The starting design is an 89-residue minibinder that lays its four strands against a DUF2536 domain-containing protein from Bacillales, meeting mostly strands of the target and one short loop.

Target sequence: MKEFTVCYTFDHEIITEKMIKELDVNKEDVEQEVVEMMERNKYFIVKNDQGNYIINSYLVRFVRIINERILVK

Starting design: GKLKGVEIYSFDGKLVHVFLEAEDYTYAFIIFKSKDPNAKVDFEKVEKIVREVAEEYIKKEKEIEEAVEKIVKELKEIGGLEIKVQKIN

Co-folded model of the target and the binder:
Amino acid sequence: MKEFTVCYTFDHEIITEKMIKELDVNKEDVEQEVVEMMERNKYFIVKNDQGNYIINSYLVRFVRIINERILVK
Amino acid sequence: GKLKGVEIYSFDGKLVHVFLEAEDYTYAFIIFKSKDPNAKVDFEKVEKIVREVAEEYIKKEKEIEEAVEKIVKELKEIGGLEIKVQKIN
């Protein structure tokens, strides 16, 4: 499994989430998934160690996919 | 970890985001003038500081945390800026 960190950037705040994917998924695949999700959903939920956030897609300045990490058990 | 990259974004001259990249983590900066909603950040000066520090530290393979400290210090010398820094693992 791989872990991607998805970084949603707003004017004065950055909210992140982790996405777990199969090893054959690359950064561009995750980018496309996020684009499609935000195009379909005005609001979506991000859960992280800080809490649950309801994100307004129209307020996101941009999204970065940072960190691609192989998960070892 | 060693500083590997830098990206800088400006929004209407009022808001600047900076990302300093190590191999597997990032420091994100949000830079703005906090007391006047119509005030512009001097983006040319901010960008010059960030790029000069980042390029030097990348070339010399210096630690990203040292770059963060240097950039914050130099940006504070401009005055009137609010600088928020967040480590993203």

The binder's first two strands gather around the target's Phe62, with Glu7 and Glu21 of the binder forming salt bridges to the target's Arg64. The third strand lies against target residues His12 to Ile14, and the fourth reaches the target's Thr16 and Ile66.

Nothing here comes from an assay: the structures and all effects on binding are a model's predictions. Each variant is built on the running best and compared with it, and its replacements are carried forward only if it takes over that place.

What happens with Tyr25Trp and Asn89Thr? The binder's loop residue Tyr25 grazes the target's Asn67, while its terminal Asn89 makes backbone hydrogen bonds to the target's Thr5 and Lys18.

Result: The pair is predicted to be neutral, and the starting design stays. The variant cannot be placed on the target with confidence, so its contacts are unknown.

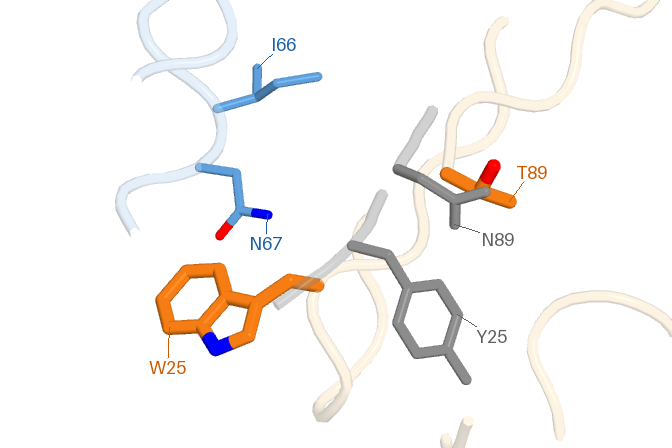
Asn89Thr and Tyr25Trp with the target's Ile66 and Asn67; in the close-ups, old side chains are gray, new ones orange and target residues blue. Throughout, dashed lines are the polar contacts of just the one model drawn; the text goes by what most predictions agree on, which may be fewer bonds.

What does Ile30Asn do? Ile30, on the binder's third strand, packs against the target's His12, Glu13 and Ile14.

Result: It is predicted to boost binding, and this variant becomes the running best. Asn30 touches the same residues, while the binder's Asn89 loses its hydrogen bond to the target's Thr5. An amide may suit this partly polar stretch, but the contacts do not explain the gain.

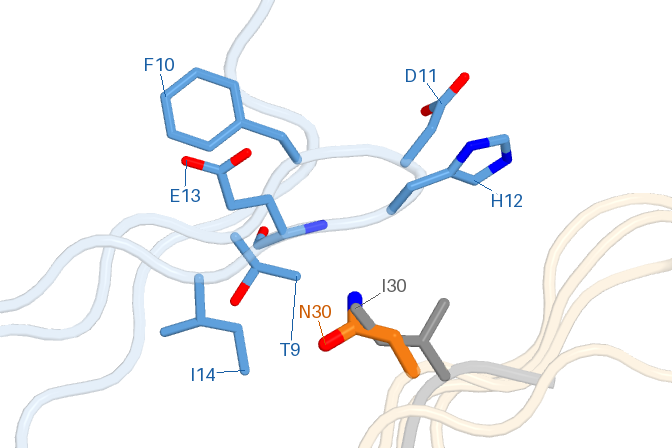
Ile30Asn beside target residues Thr9 through Ile14.

How do Phe32Tyr and Glu61Asn fare? Phe32, also on the third strand, rests on the target's His12. The binder's Glu61 is in a loop with no steady target contact.

Result: The variant is level by the score and is not kept. Tyr32 still rests on His12, Asn61 makes no lasting contact, and the binder's Asn30 gains a hydrogen bond to the backbone of the target's Asp11. Tyrosine retains the six-membered ring, which probably preserves the packing.

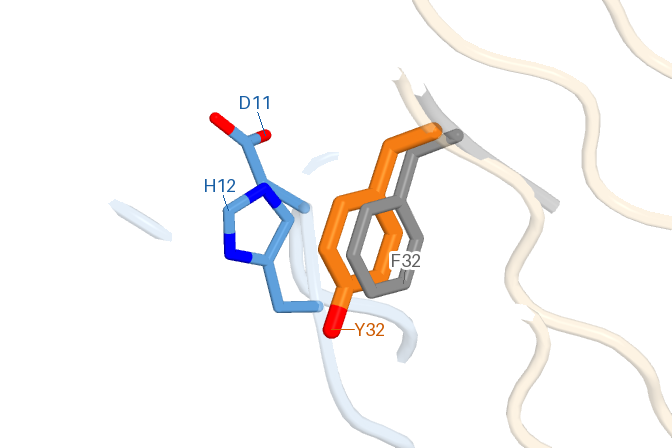
Phe32Tyr with the target's Asp11 and His12.

What follows from Tyr9Arg and Leu15Arg? In the running best, Tyr9 on the first strand packs against the target's Phe62 and Arg64, and Leu15 on the second against its Asp11 and Arg61.

Result: Together they are predicted to be deleterious, and no reliable pose emerges. Adding positive charges beside the target's arginines may cause repulsion while also sacrificing packing, though either replacement could be responsible.

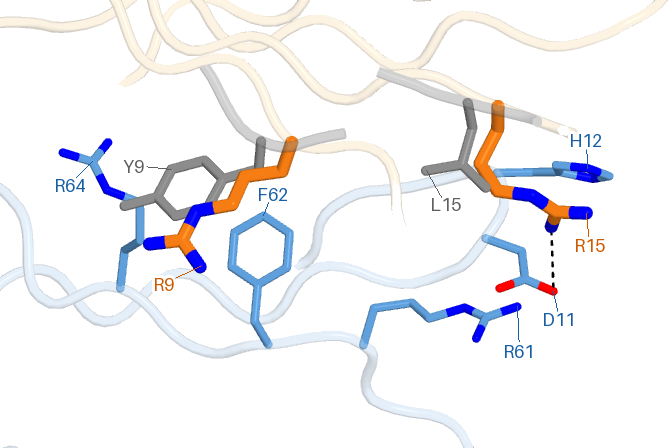
Leu15Arg and Tyr9Arg near the target's Asp11, Arg61, Phe62 and Arg64.

What about Tyr25Phe with Asn30Val? The binder's Tyr25 only brushes the target's Asn67, and Asn30 lies against the target's His12, Glu13 and Ile14.

Result: Predicted binding is about unchanged, so neither is adopted. Phe25 stays marginal, Val30 keeps His12 and Ile14 but not Glu13, and the binder's Asn89 gains a backbone hydrogen bond to Asn67. That valine is tolerated in this pair suggests position 30 need not be polar.

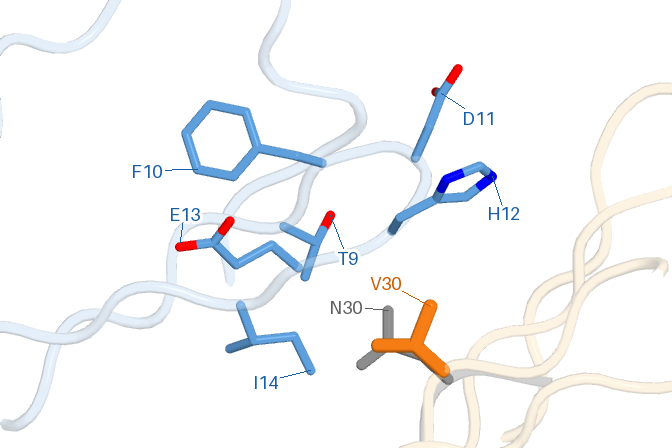
Asn30Val beside target residues Thr9 through Ile14.

What is the effect of Phe32His alone? The binder's phenyl ring here packs on His12 in the target's loop.

Result: The variant is inferior by the score, and its placement is uncertain. Histidine is aromatic, but smaller and more polar than phenylalanine or tyrosine, so it may cover His12 less well.

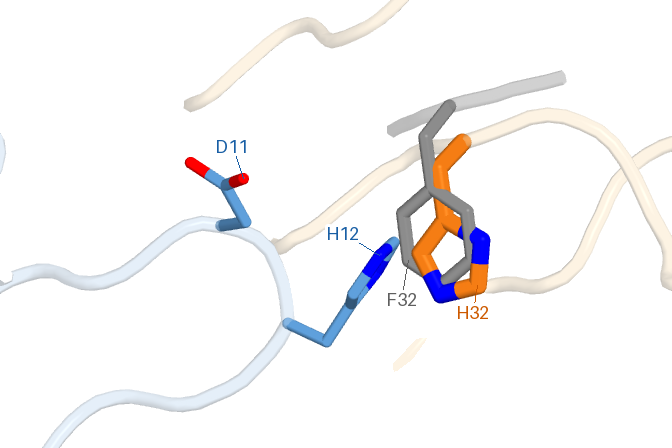
Phe32His with the target's Asp11 and His12.

How does the design respond to Phe19Tyr and Phe32Val? Phe19, on the second strand, contacts the target's Ile14, Phe62 and Arg64, while Phe32 meets the target's His12.

Result: The combination is predicted to diminish binding, leaving no trustworthy pose. A hydroxyl at position 19 may be awkward among hydrophobic neighbours, and valine may be too short to reach His12. The two effects cannot be separated.

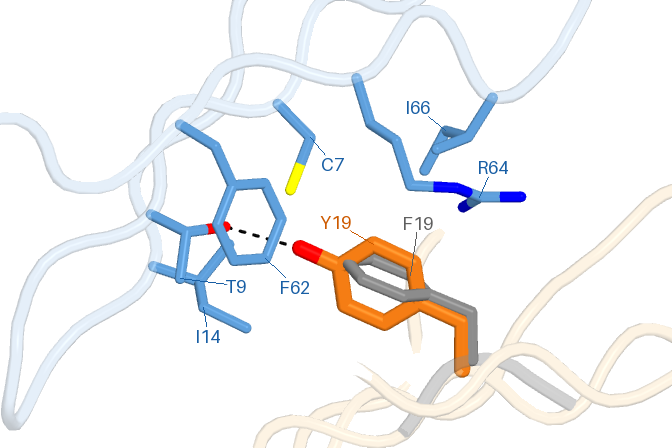
Phe19Tyr among the target's Cys7, Thr9, Ile14, Phe62, Arg64 and Ile66.

What comes of Glu21Asp and Phe32Ala? Glu21, on the second strand, forms a salt bridge with the target's Arg64, and Phe32 covers the target's His12.

Result: This variant is far inferior by the score and has no dependable pose. Aspartate keeps the charge with less reach, while alanine removes the ring altogether. Either could weaken the modelled interface.

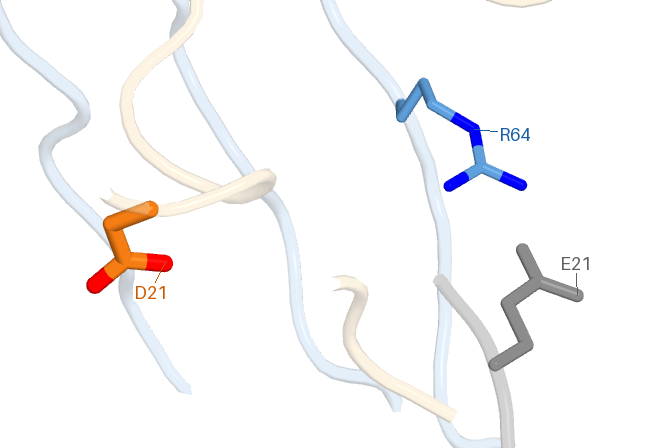
Glu21Asp and the target's Arg64, with the variant laid onto the earlier design's pose.

And if Phe32Ala is paired with Tyr25Arg? The binder's Phe32 packs on the target's His12, whereas Tyr25 hardly reaches the target's Asn67.

Result: The pair is predicted to be strongly deleterious, again without a settled pose. Both variants containing Ala32 fall steeply, which points to the missing ring as a likely cause, although it is never tested alone.

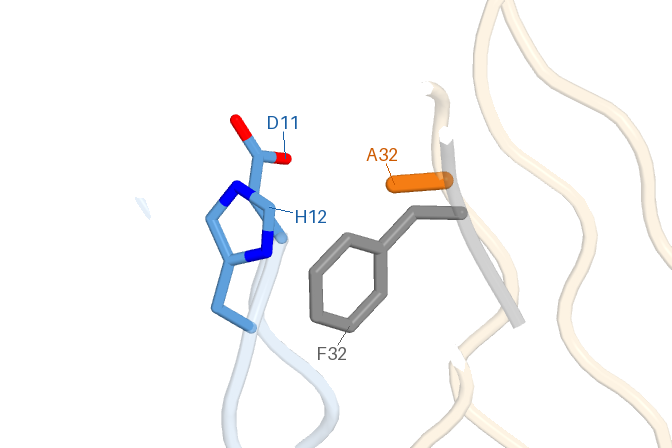
Phe32Ala with the target's Asp11 and His12.

What does Ile88Glu do? Ile88, on the binder's fourth strand, packs against the target's Thr16 and Ile66.

Result: It is predicted to diminish binding, and the model cannot dock the variant confidently. A carboxylate is probably a poor substitute for a hydrocarbon side chain next to Ile66.

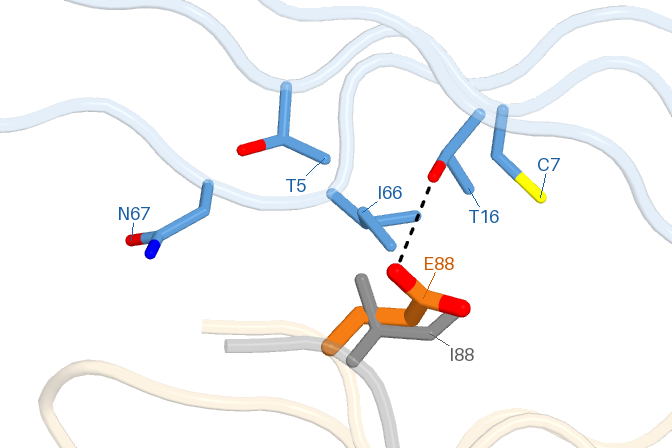
Ile88Glu near the target's Thr5, Cys7, Thr16, Ile66 and Asn67.

How do Glu21Trp and Phe32Ser fare? The binder's Glu21 pairs with the target's Arg64, and its Phe32 lies on the target's His12.

Result: By the score the variant is inferior, and its position on the target is unresolved. Losing the ring at position 32 could account for this, so little can be concluded about tryptophan at 21.

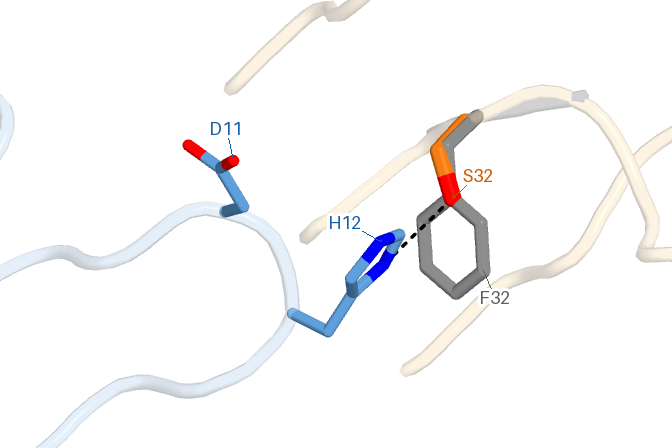
Phe32Ser with the target's Asp11 and His12.

What happens with Ile88Thr? The binder's isoleucine sits against the target's Thr16 and Ile66.

Result: The replacement is predicted to diminish binding greatly, and no convincing pose is found. Threonine branches at the same carbon as isoleucine but is shorter and polar, suggesting that branching alone is not enough here.

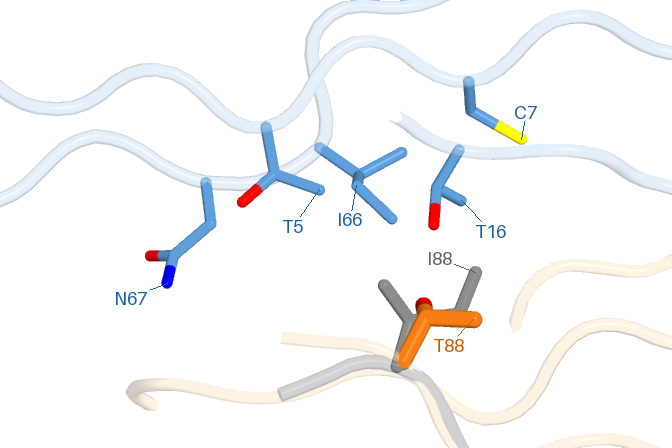
Ile88Thr near the target's Thr5, Cys7, Thr16, Ile66 and Asn67.

What is the effect of Glu21Phe with Lys60Glu? Glu21 makes its salt bridge to the target's Arg64, while Lys60, in the binder's first helix, has no stable contact with the target.

Result: The variant is far superior by the score and becomes the running best, carrying both replacements forward. Phe21 packs on the target's Ile66, which the binder's Phe19 now reaches too, while Tyr9 loses its packing on Arg64. Glu60 makes no steady contact. Hydrophobic cover for Ile66 plausibly outweighs an exposed salt bridge, though a contribution from Glu60 cannot be excluded.

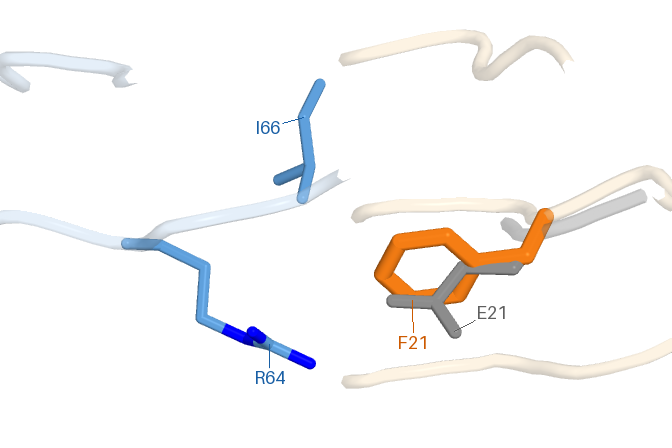
Glu21Phe with the target's Arg64 and Ile66.

What follows from Leu15Phe and His17Ile, both on the second strand? Leu15 now touches the target's Asp11. His17 packs on the target's Phe62 and hydrogen bonds to the backbone of its Phe10 and Asp11.

Result: The pair is predicted to boost binding greatly, and both join the running best. Phe15 spans the target's Asp11 and Arg61, Ile17 packs on its Thr9 and Phe62, and the binder's Gln86 gains a hydrogen bond to the backbone of the target's Ile14. Broader nonpolar packing appears to more than repay the histidine's lost hydrogen bonds, but the credit belongs to the pair.

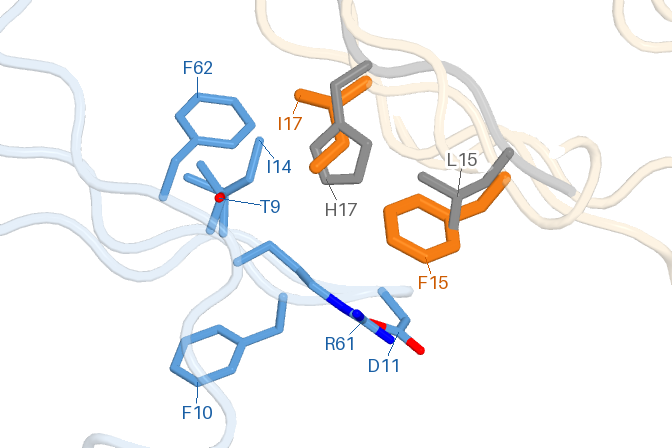
His17Ile and Leu15Phe among the target's Thr9, Phe10, Asp11, Ile14, Arg61 and Phe62.

What about Glu7Gln? Glu7, on the binder's first strand, forms a salt bridge with the target's Arg64.

Result: It is predicted to be strongly deleterious. Gln7 still hydrogen bonds to Arg64, and the binder's Ile17 loses contact with the target's Thr9. Because the two side chains are nearly the same shape, the charge is probably what matters, perhaps especially with Glu21 gone.

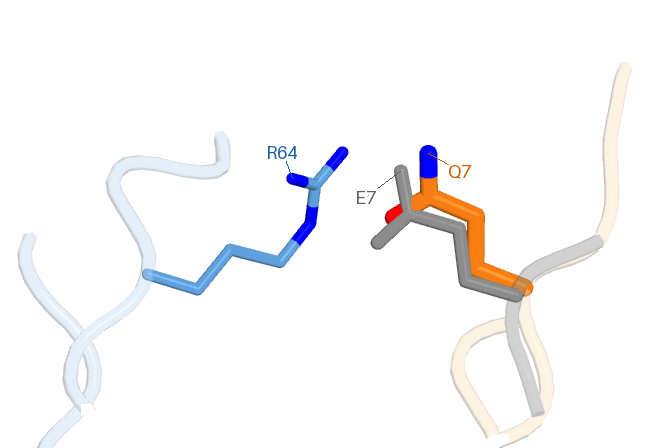
Glu7Gln with the target's Arg64.

How does the design respond to Phe21Tyr and Gln86Arg? Phe21 packs on the target's Ile66, and Gln86, on the fourth strand, hydrogen bonds to the backbone of the target's Ile14.

Result: The variant is far inferior by the score. Both contacts survive, and the binder's Lys84 even gains a salt bridge with the target's Glu13, so the contacts leave the drop unexplained. The added hydroxyl or the added charge could be responsible.

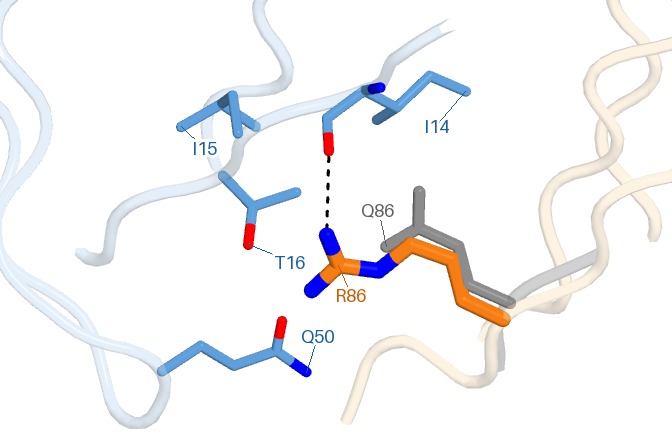
Gln86Arg near the target's Ile14, Ile15, Thr16 and Gln50.

What does Ile88Leu do? The binder's Ile88 still rests on the target's Thr16 and Ile66.

Result: It is predicted to diminish binding sharply. Leu88 touches the same residues, but the binder's Phe19 loses its contact with Ile66. Leucine differs from isoleucine only in where it branches, so together with the glutamate and threonine variants this suggests that the site needs a particular shape as well as hydrophobicity.

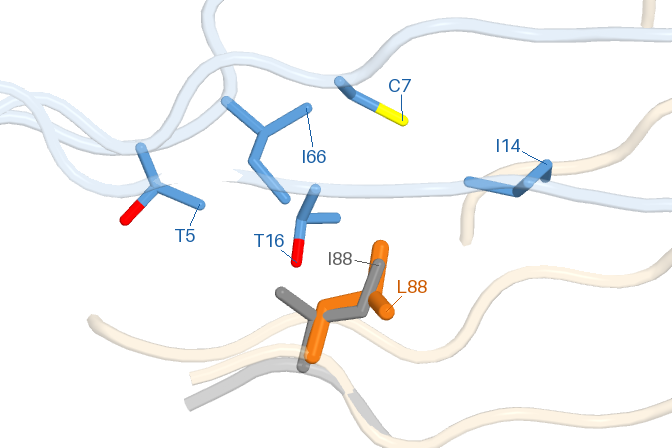
Ile88Leu near the target's Thr5, Cys7, Ile14, Thr16 and Ile66.

What comes of Ile17His and Phe21Glu, which restore two starting residues? The binder's Ile17 packs on the target's Thr9 and Phe62, and Phe21 on its Ile66.

Result: The pair is predicted to be highly deleterious. His17 touches the target's Thr9, Asp11 and Phe62, and Glu21 regains its salt bridge with Arg64. The binder's Tyr9 returns to Arg64, its Asp12 forms a salt bridge with the target's Arg61, and Phe15 shifts from Arg61 to the target's His12. Meanwhile, Phe19 leaves Ile66 and Asn30 loses a hydrogen bond to the backbone of the target's Phe10. The extra salt bridges seem not to compensate for the lost hydrophobic packing, though the two reversions cannot be ranked.

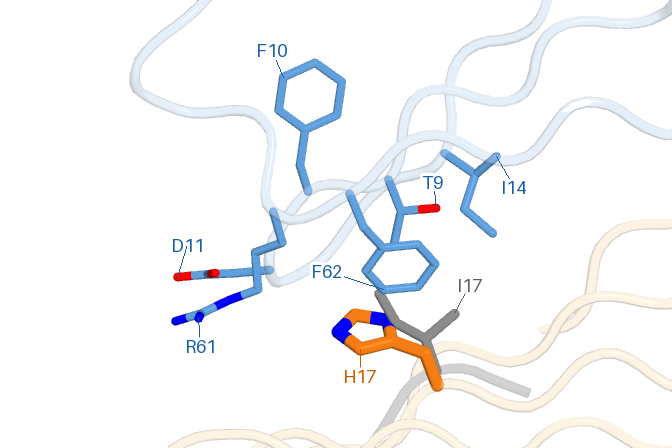
Ile17His among the target's Thr9, Phe10, Asp11, Ile14, Arg61 and Phe62.

What happens with Phe11Trp and Ile17Trp? Phe11, on the binder's first strand, packs on the target's Arg61 and Phe62, while Ile17 meets its Thr9 and Phe62.

Result: The combination is predicted to be neutral and is not kept. Trp17 spreads over the target's Thr9, Phe10, Ile14, Arg61 and Phe62 and hydrogen bonds to the Phe10 backbone, but Trp11 retains only Arg61. The binder's Tyr9 gains a hydrogen bond to Arg64, and Phe15 trades Arg61 for His12. Gains and losses may cancel, so the larger rings bring no net predicted advantage.

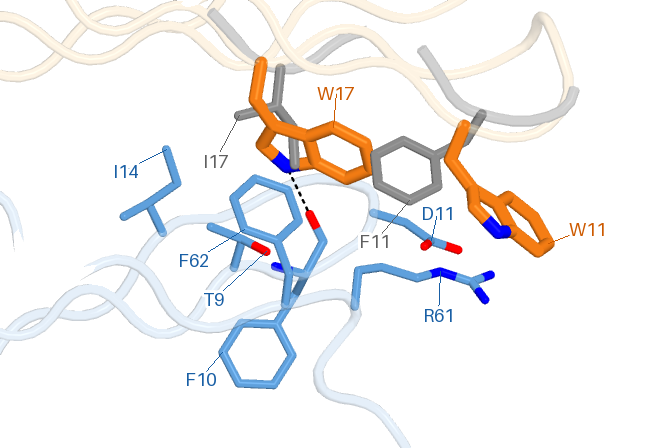
Ile17Trp and Phe11Trp among the target's Thr9, Phe10, Asp11, Ile14, Arg61 and Phe62.

The overall best design carries Leu15Phe, His17Ile, Glu21Phe, Ile30Asn and Lys60Glu. It is far superior to the start by the score, and its interface is predicted with confidence.

Final design: GKLKGVEIYSFDGKFVIVFLFAEDYTYAFNIFKSKDPNAKVDFEKVEKIVREVAEEYIKEEKEIEEAVEKIVKELKEIGGLEIKVQKIN

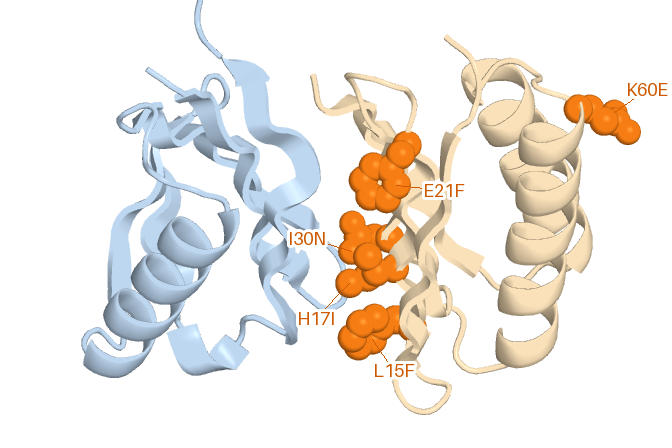
The whole final complex, with the target pale blue, the binder pale orange and the side chains that differ from the start as orange spheres.

What does this target want from a binder? The predictions favor a broad hydrophobic face over the target's Phe62 and Ile66. The binder's Tyr9, Phe11, Ile17 and Phe19 surround Phe62, with Phe15 alongside on Asp11 and Arg61. Its Phe19, Phe21, Thr26 and Ile88 cover Ile66. Position 88 favors isoleucine over every alternative tried, and position 32 favors phenylalanine or apparently tyrosine against the target's His12.

Among polar contacts, the predictions favor a negative charge at binder position 7, facing the target's Arg64. The binder's Asn30, Lys84 and Gln86 hydrogen bond to the target's backbone at Phe10, His12 and Ile14 respectively, although position 30 seems to accept valine too.

The predictions argue against neutralizing Glu7, replacing Ile88 even with leucine, or putting a smaller side chain at position 32. On the evidence of paired replacements only, they also disfavor arginines at 9 and 15, Tyr21 with Arg86, and a return to polar residues at 17 and 21.